User: The target is a bacterial HD domain-containing protein: MTKEVFTQLNNILIEYCSESIHDMLHVYRVLSFALDIAQNEKEIVDMDILITATLLHDIAREEERLDPSVCHAKRGAELSEKILGEFSYTSVQISHVQECIRTHRFRGMERPESIEAKILFDADKLDATGCIGIARTLMYKGIIGEPLYSFDMDSLAIDYDSPSFIREYNCKLSKIVQQLYTKRALELWEMRNSHAHKFYEELLFEIQEISVLKNFREKLD

The starting binder is a nanobody: QVQLVESGGGMVQPGGSLRLSCAASGFTFSDFDMSWVRRAPGKGPEWVSTITAGKGSTGYADSVKGRFTISRDNAKNTLYLQMNSLKPEDTALYYCTALSPNDISILPGHKDHWGQGTQVTVSS

Predicted complex (target, then binder):
Amino acid sequence: MTKEVFTQLNNILIEYCSESIHDMLHVYRVLSFALDIAQNEKEIVDMDILITATLLHDIAREEERLDPSVCHAKRGAELSEKILGEFSYTSVQISHVQECIRTHRFRGMERPESIEAKILFDADKLDATGCIGIARTLMYKGIIGEPLYSFDMDSLAIDYDSPSFIREYNCKLSKIVQQLYTKRALELWEMRNSHAHKFYEELLFEIQEISVLKNFREKLD
Amino acid sequence: QVQLVESGGGMVQPGGSLRLSCAASGFTFSDFDMSWVRRAPGKGPEWVSTITAGKGSTGYADSVKGRFTISRDNAKNTLYLQMNSLKPEDTALYYCTALSPNDISILPGHKDHWGQGTQVTVSS
């Protein structure tokens, strides 16, 4: 990929993320992961396809925020065709970028098939791991008002089944490894998971301290 | 094709009741956490309630707790929201949402699918 093409794609990214620097910074972290995975991949990786798809994979996020019925993966693939029509890419290359973008979220029945699509999928999932994954999840729950945890005051125990960040971590964040395609992504997950798991365990401990109220209640005669 | 179609919205006086339904198709309904999210005029999305896959555990926003009841019928692929003691503050577009067991809730729209919404208007 030439510096000129990268700069053009990066300017498009900046334009589409003008309402959210956090969306733009997410894309740069995903690009970092994608480059690392590609360098460690045994298969030949088309770096033009991978970098292009990564830079464009979330360009429909603003449209999705304004209209929640829009899927940003599907819409982003549609937009990328129009955008890349102004570049020197072949129709085969454009279609390949569209596959990567369309399949970067595991939704419905479309799975990534090419190595570039698998790398983008893994790179995107890795940004939901580690400390950043926890922080992003907590920020979102704060925006929409979903609870941090649920606690049963009768049994004085954490309720792991009711909707909360605790349930999201236990059921989903901790299991992201099961979705990864590439060996390098698994290695990157392993390095990131220790910090996330430690945070989760310490959070559970701090919440469970509510149980000391059993002794307090017994003394309120 | 994954589809979520809400119905049962309308106009109601304060203190009234409505029952929302969401017909789902194109996915294994029983595997998905199902939620209601609302958007009042000029406001961002607000989580209302979730019913989980599996055990069907429920959670509610503080603003609706005790007044709203979420339920699901996995045999009919249908999600419900019983809304009682409605207030003008409940006026919003109500969306049915589904979150895949393989997806996480990081940003608005990370839920697998959203319906088109059904309007609820509580006029004083």

Where does it sit?

Reply: Across several target helices and nearby loops. Its CDR3 lies against target R61, R105, Y140 and K172, its CDR1 and CDR2 meet target D161, P163 and R167, and its framework W47 rests on target I144 through P147. Numbering is sequential along each chain, with no antibody scheme. All structures and binding outcomes here are computed, not measured.

User: Each trial makes replacements in the best design so far. Does T52N hurt the nanobody's binding?

Reply: Yes, predicted binding suffers badly. T52, in CDR2, lies against target P163 and R167, whereas the asparagine variant has no reliable placement. Threonine's compact, branched shape may suit that spot better than a more polar amide.

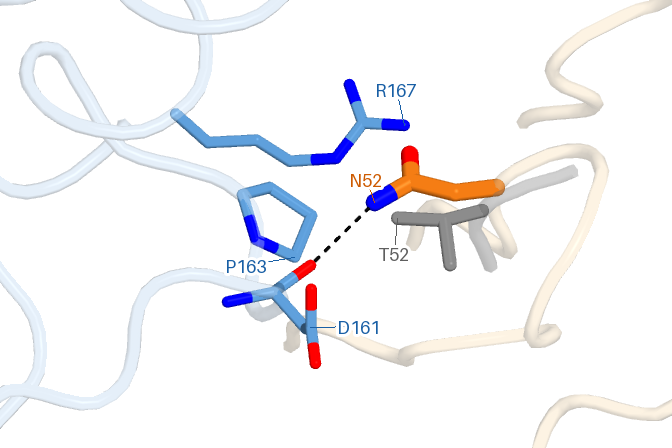
T52N near target D161, P163 and R167, with the old side chain gray, the new one orange and target residues blue. Only one of the repeated predictions is pictured each time, with dashes for its possible hydrogen bonds; the text goes by what most predictions agree on, which may be fewer bonds.

User: Which direction does affinity move with D33N+S57G?

Reply: Sharply downward, by prediction. Binder D33, in CDR1, forms a salt bridge with target R167, and S57, in CDR2, touches target D161. The variant cannot be placed with confidence. Losing the charge or loosening the loop with glycine could be responsible, but this trial cannot separate them.

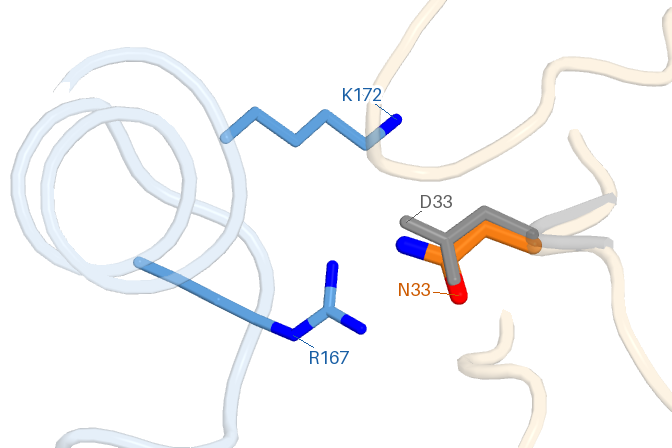
D33N with target R167 and K172, the variant laid onto the earlier design's pose.

User: Would the nanobody bind better or worse after T52Y?

Reply: Much worse, the prediction says. No dependable arrangement replaces the one with threonine against target P163 and R167. Since an amide and an aromatic ring both fare poorly, the position plausibly favors threonine's particular size and shape. The starting design remains the best so far.

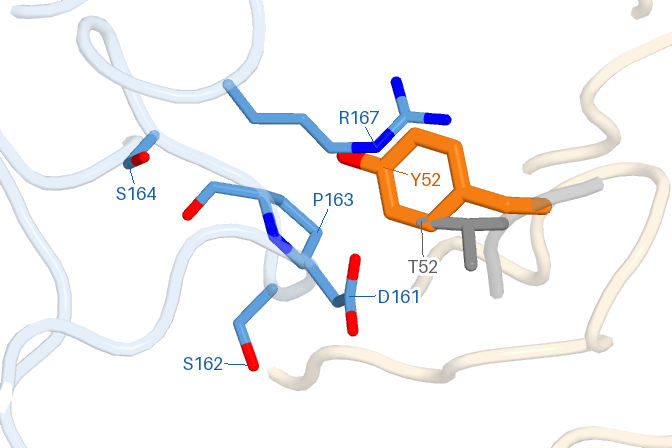
T52Y beside target D161, S162, P163, S164 and R167.

User: Choose one label for L99Y+N102M+L107K: beneficial, detrimental or neutral.

Reply: Beneficial for predicted binding, and these CDR3 replacements carry forward. Binder L99 only grazes target K172, while Y99 lies against K172 and E168 and hydrogen-bonds to the latter. Binder N102 has backbone hydrogen bonds to target K125 and Q179, but M102 holds no steady contact. Binder K107 keeps leucine's contact with target R61, although it brings a positive charge close to that arginine and R136.

The pose also shifts. Binder P45, P101 and I104 gain contact with target I144, C171 and K125 respectively, while binder I104 leaves target L173 and binder S105 leaves target Y140 and E168. No single replacement can take the credit.

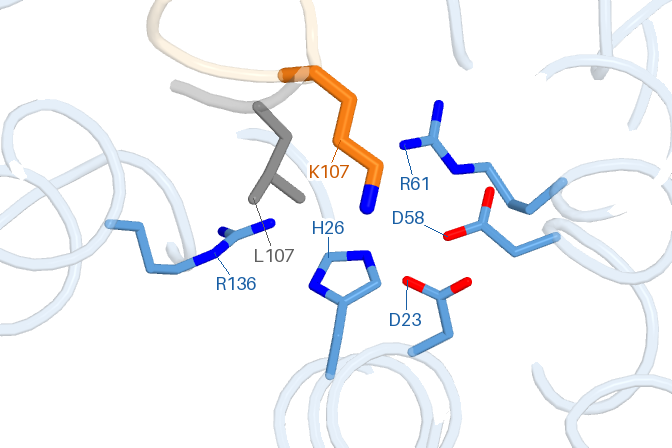
L107K among target D23, H26, D58, R61 and R136, the old binder laid onto the new pose.

User: Would you expect S105F+I106F to destabilise the complex?

Reply: Yes, it is predicted to be far less stable. In the best design so far, binder S105 touches target K172 and makes a backbone hydrogen bond to K125, while binder I106 sits against target H104, R105 and D124. With the phenylalanines, no convincing pose emerges. Adjacent rings may crowd this stretch of CDR3, though either alone could be the cause.

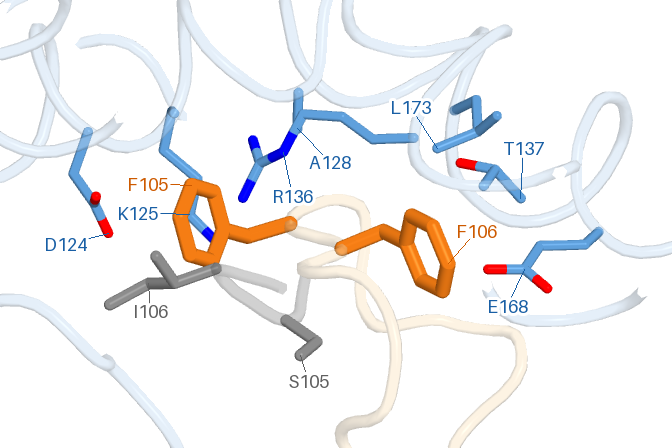
S105F+I106F near target D124, K125, R136 and E168, the variant laid onto the earlier design's pose.

User: Describe the binding consequence of I104V.

Reply: Decline, and the predicted drop is large. Binder I104 nestles among target K125, K172, K175, I176 and Q179, with a backbone hydrogen bond to K125. Valine reaches only target K172, L173 and I176. The pose shifts, and binder D103 gains a salt bridge with target R105, but binder S105 loses its bond to target K125. Isoleucine's extra carbon seems to help seat the loop.

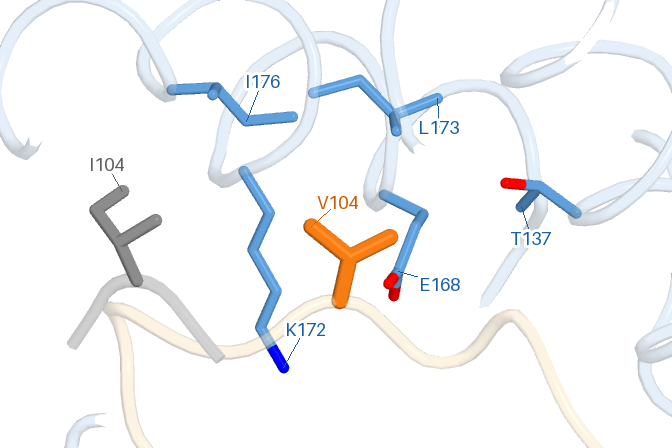
I104V with target T137, E168, K172, L173 and I176, the old binder laid onto the new pose.

User: Does S105Y hurt binding?

Reply: Yes, modelled binding is much weaker. Tyrosine trades serine's contacts with target K125 and K172 for target H72 and R105. The nanobody moves, gaining some contacts but losing those of its P45 with target I144 and its D103 with target K172. The ring may be too large for the earlier arrangement.

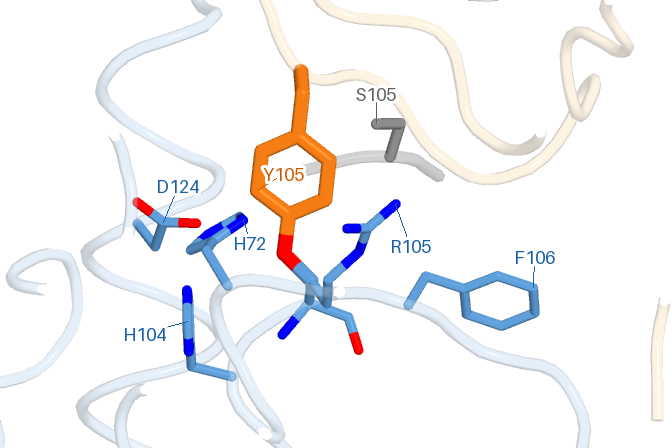
S105Y with target H72, H104, R105, F106 and D124, the old binder laid onto the new pose.

User: Which way does affinity move with T52R+S105P?

Reply: Steeply downward, as computed. Binder T52 had target P163 and R167 as partners, and binder S105 had target K125 and K172, but the variant's placement is too uncertain to assign contacts. Arginine adds bulk and like charge near target R167, and proline constrains the backbone. Either could matter.

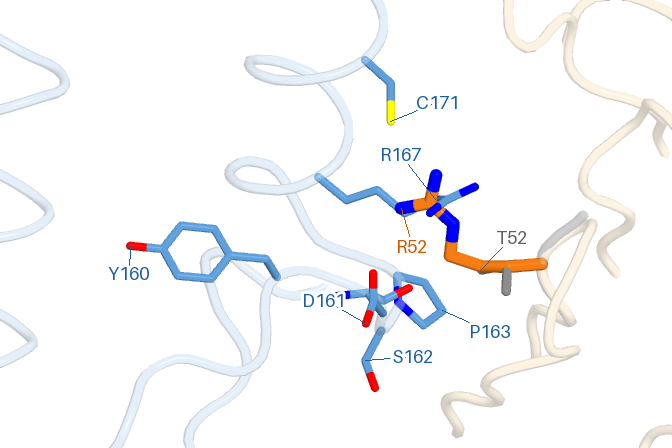
T52R near target D161, P163, R167 and C171, the variant laid onto the earlier design's pose.

User: Would binding be better or worse after S105Q?

Reply: Far worse, by prediction. Glutamine leaves target K125 and K172, rests against Y140 and E168, and hydrogen-bonds to K141, with a backbone bond to E168. Meanwhile the pose shifts, and binder P45, K55 and Y99 lose their packing against target I144, D161 and E168 respectively. The new bonds apparently fail to repay that wider disruption.

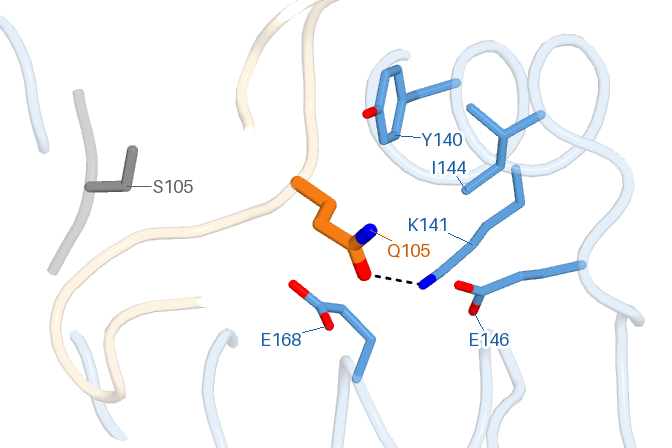
S105Q with target Y140, K141, I144, E146 and E168, the old binder laid onto the new pose.

User: Is Y99T beneficial, detrimental or neutral?

Reply: Beneficial in the prediction, so T99 joins the best design so far. Threonine gives up tyrosine's hydrogen bond and packing with target E168 and only brushes K172. Elsewhere, binder Y95 now meets target P68, and binder D112 and H113 meet target F106, although binder P101 leaves target C171. Threonine's own contacts do not explain the gain, but it may let neighboring residues settle better.

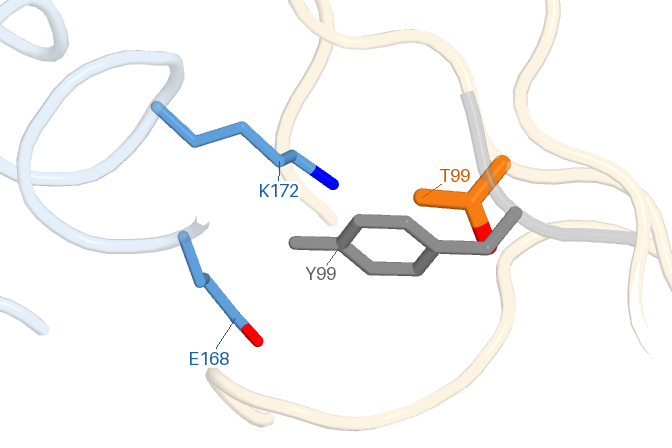
Y99T beside target E168 and K172.

User: Would you expect H110V to destabilise the complex?

Reply: No, predicted stability stays about the same. Histidine and valine at this CDR3 position both lean on target Y140, which suggests that the contact does not require a ring. Binder R39 loses a hydrogen bond to the backbone of target L66 at little apparent cost. H110 is kept.

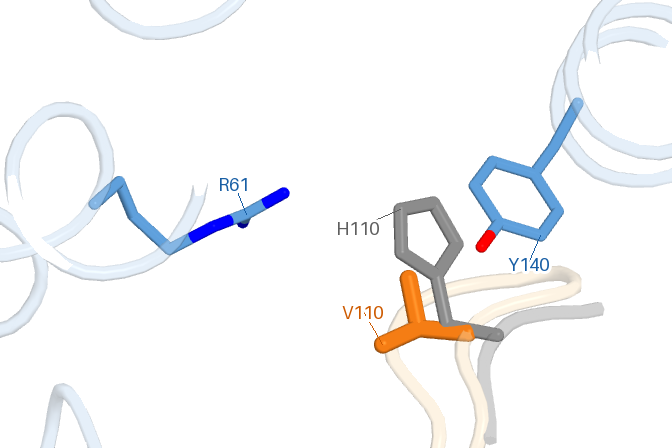
H110V beside target R61 and Y140.

User: What does S100Q do to binding?

Reply: Decline, according to the prediction. S100, in CDR3, makes a backbone hydrogen bond to target K172, which glutamine hardly reaches. Binder D112 gains a salt bridge with target R107, but it and binder H113 come away from target F106. The longer side chain may disturb the loop's path, and serine stays.

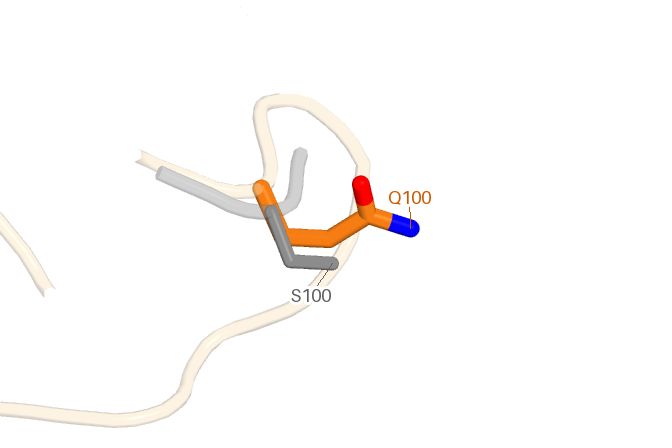
S100Q, with no target residue close enough to be drawn.

User: Does M102N+I106A hurt binding?

Reply: No, it is predicted to help, and both replacements carry forward. Binder M102 by now has a backbone hydrogen bond to target Q179, whereas the restored asparagine only skims target C171, K172 and Q179. Binder I106 presses against target H104, R105 and D124, while alanine makes faint contact with R105, D124 and K125. Binder I104 also regains target L173. Less bulk may let the loop sit better, but neither replacement is tested alone.

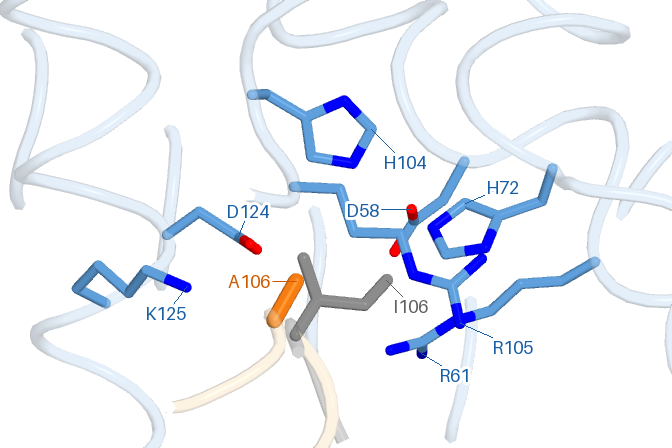
I106A near target H104, R105, D124 and K125.

User: Which direction does affinity move with S105T?

Reply: Downward, as modelled, so serine stays. Binder S105 now lies against target F106. Threonine keeps that contact, hydrogen-bonds to that residue's backbone and adds a backbone bond to target K125. However, binder I104 swaps its packing against target K125 and L173 for K175 and Q179, and binder D112 loses its backbone bond to target R105. Even an added methyl group may displace the loop.

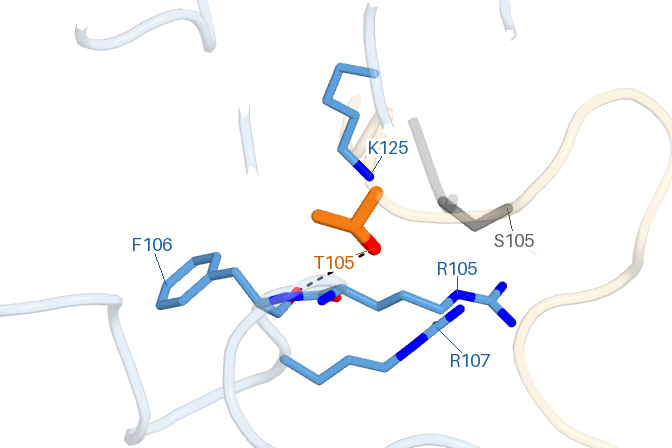
S105T beside target R105, F106, R107 and K125.

User: Which design is best overall?

Reply: The one carrying L99T+I106A+L107K, which is predicted to bind far better than the start and has a confidently modelled interface. Its sequence is: QVQLVESGGGMVQPGGSLRLSCAASGFTFSDFDMSWVRRAPGKGPEWVSTITAGKGSTGYADSVKGRFTISRDNAKNTLYLQMNSLKPEDTALYYCTATSPNDISAKPGHKDHWGQGTQVTVSS

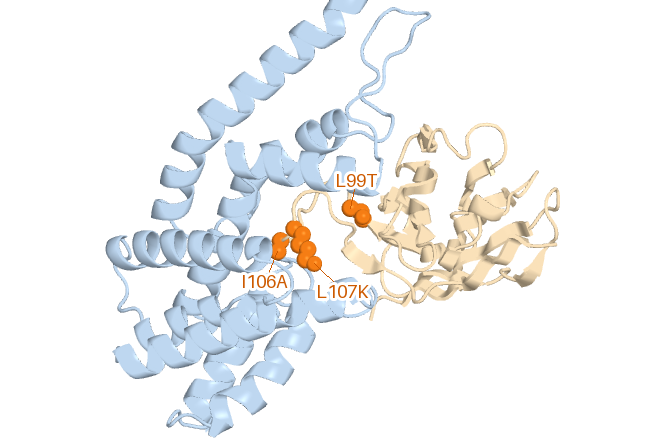
The whole final complex, with the target pale blue, the binder pale orange and the side chains of L99T+I106A+L107K as orange spheres.

User: What does this target want from a binder?

Reply: The predictions favor a CDR3 anchored by isoleucine at 104, against target K125, K172, L173 and I176, with small residues nearby: serine at 100 and 105, and threonine over tyrosine at 99. Binder A106 and K107 are supported only in combination with other replacements, and position 110 accepts histidine or valine against target Y140.

Around that core, the best model keeps binder T52 and the acidic D33 at target R167, binder W47 across target I144 through P147, and binder lysines 55 and 111 paired with target D161 and E146. Of these, only T52 is tested alone.

The predictions argue against shortening binder I104, enlarging S100 or S105, or exchanging T52 for an amide or a bulky side chain. They favor preserving the fit of the whole loop over adding local hydrogen bonds.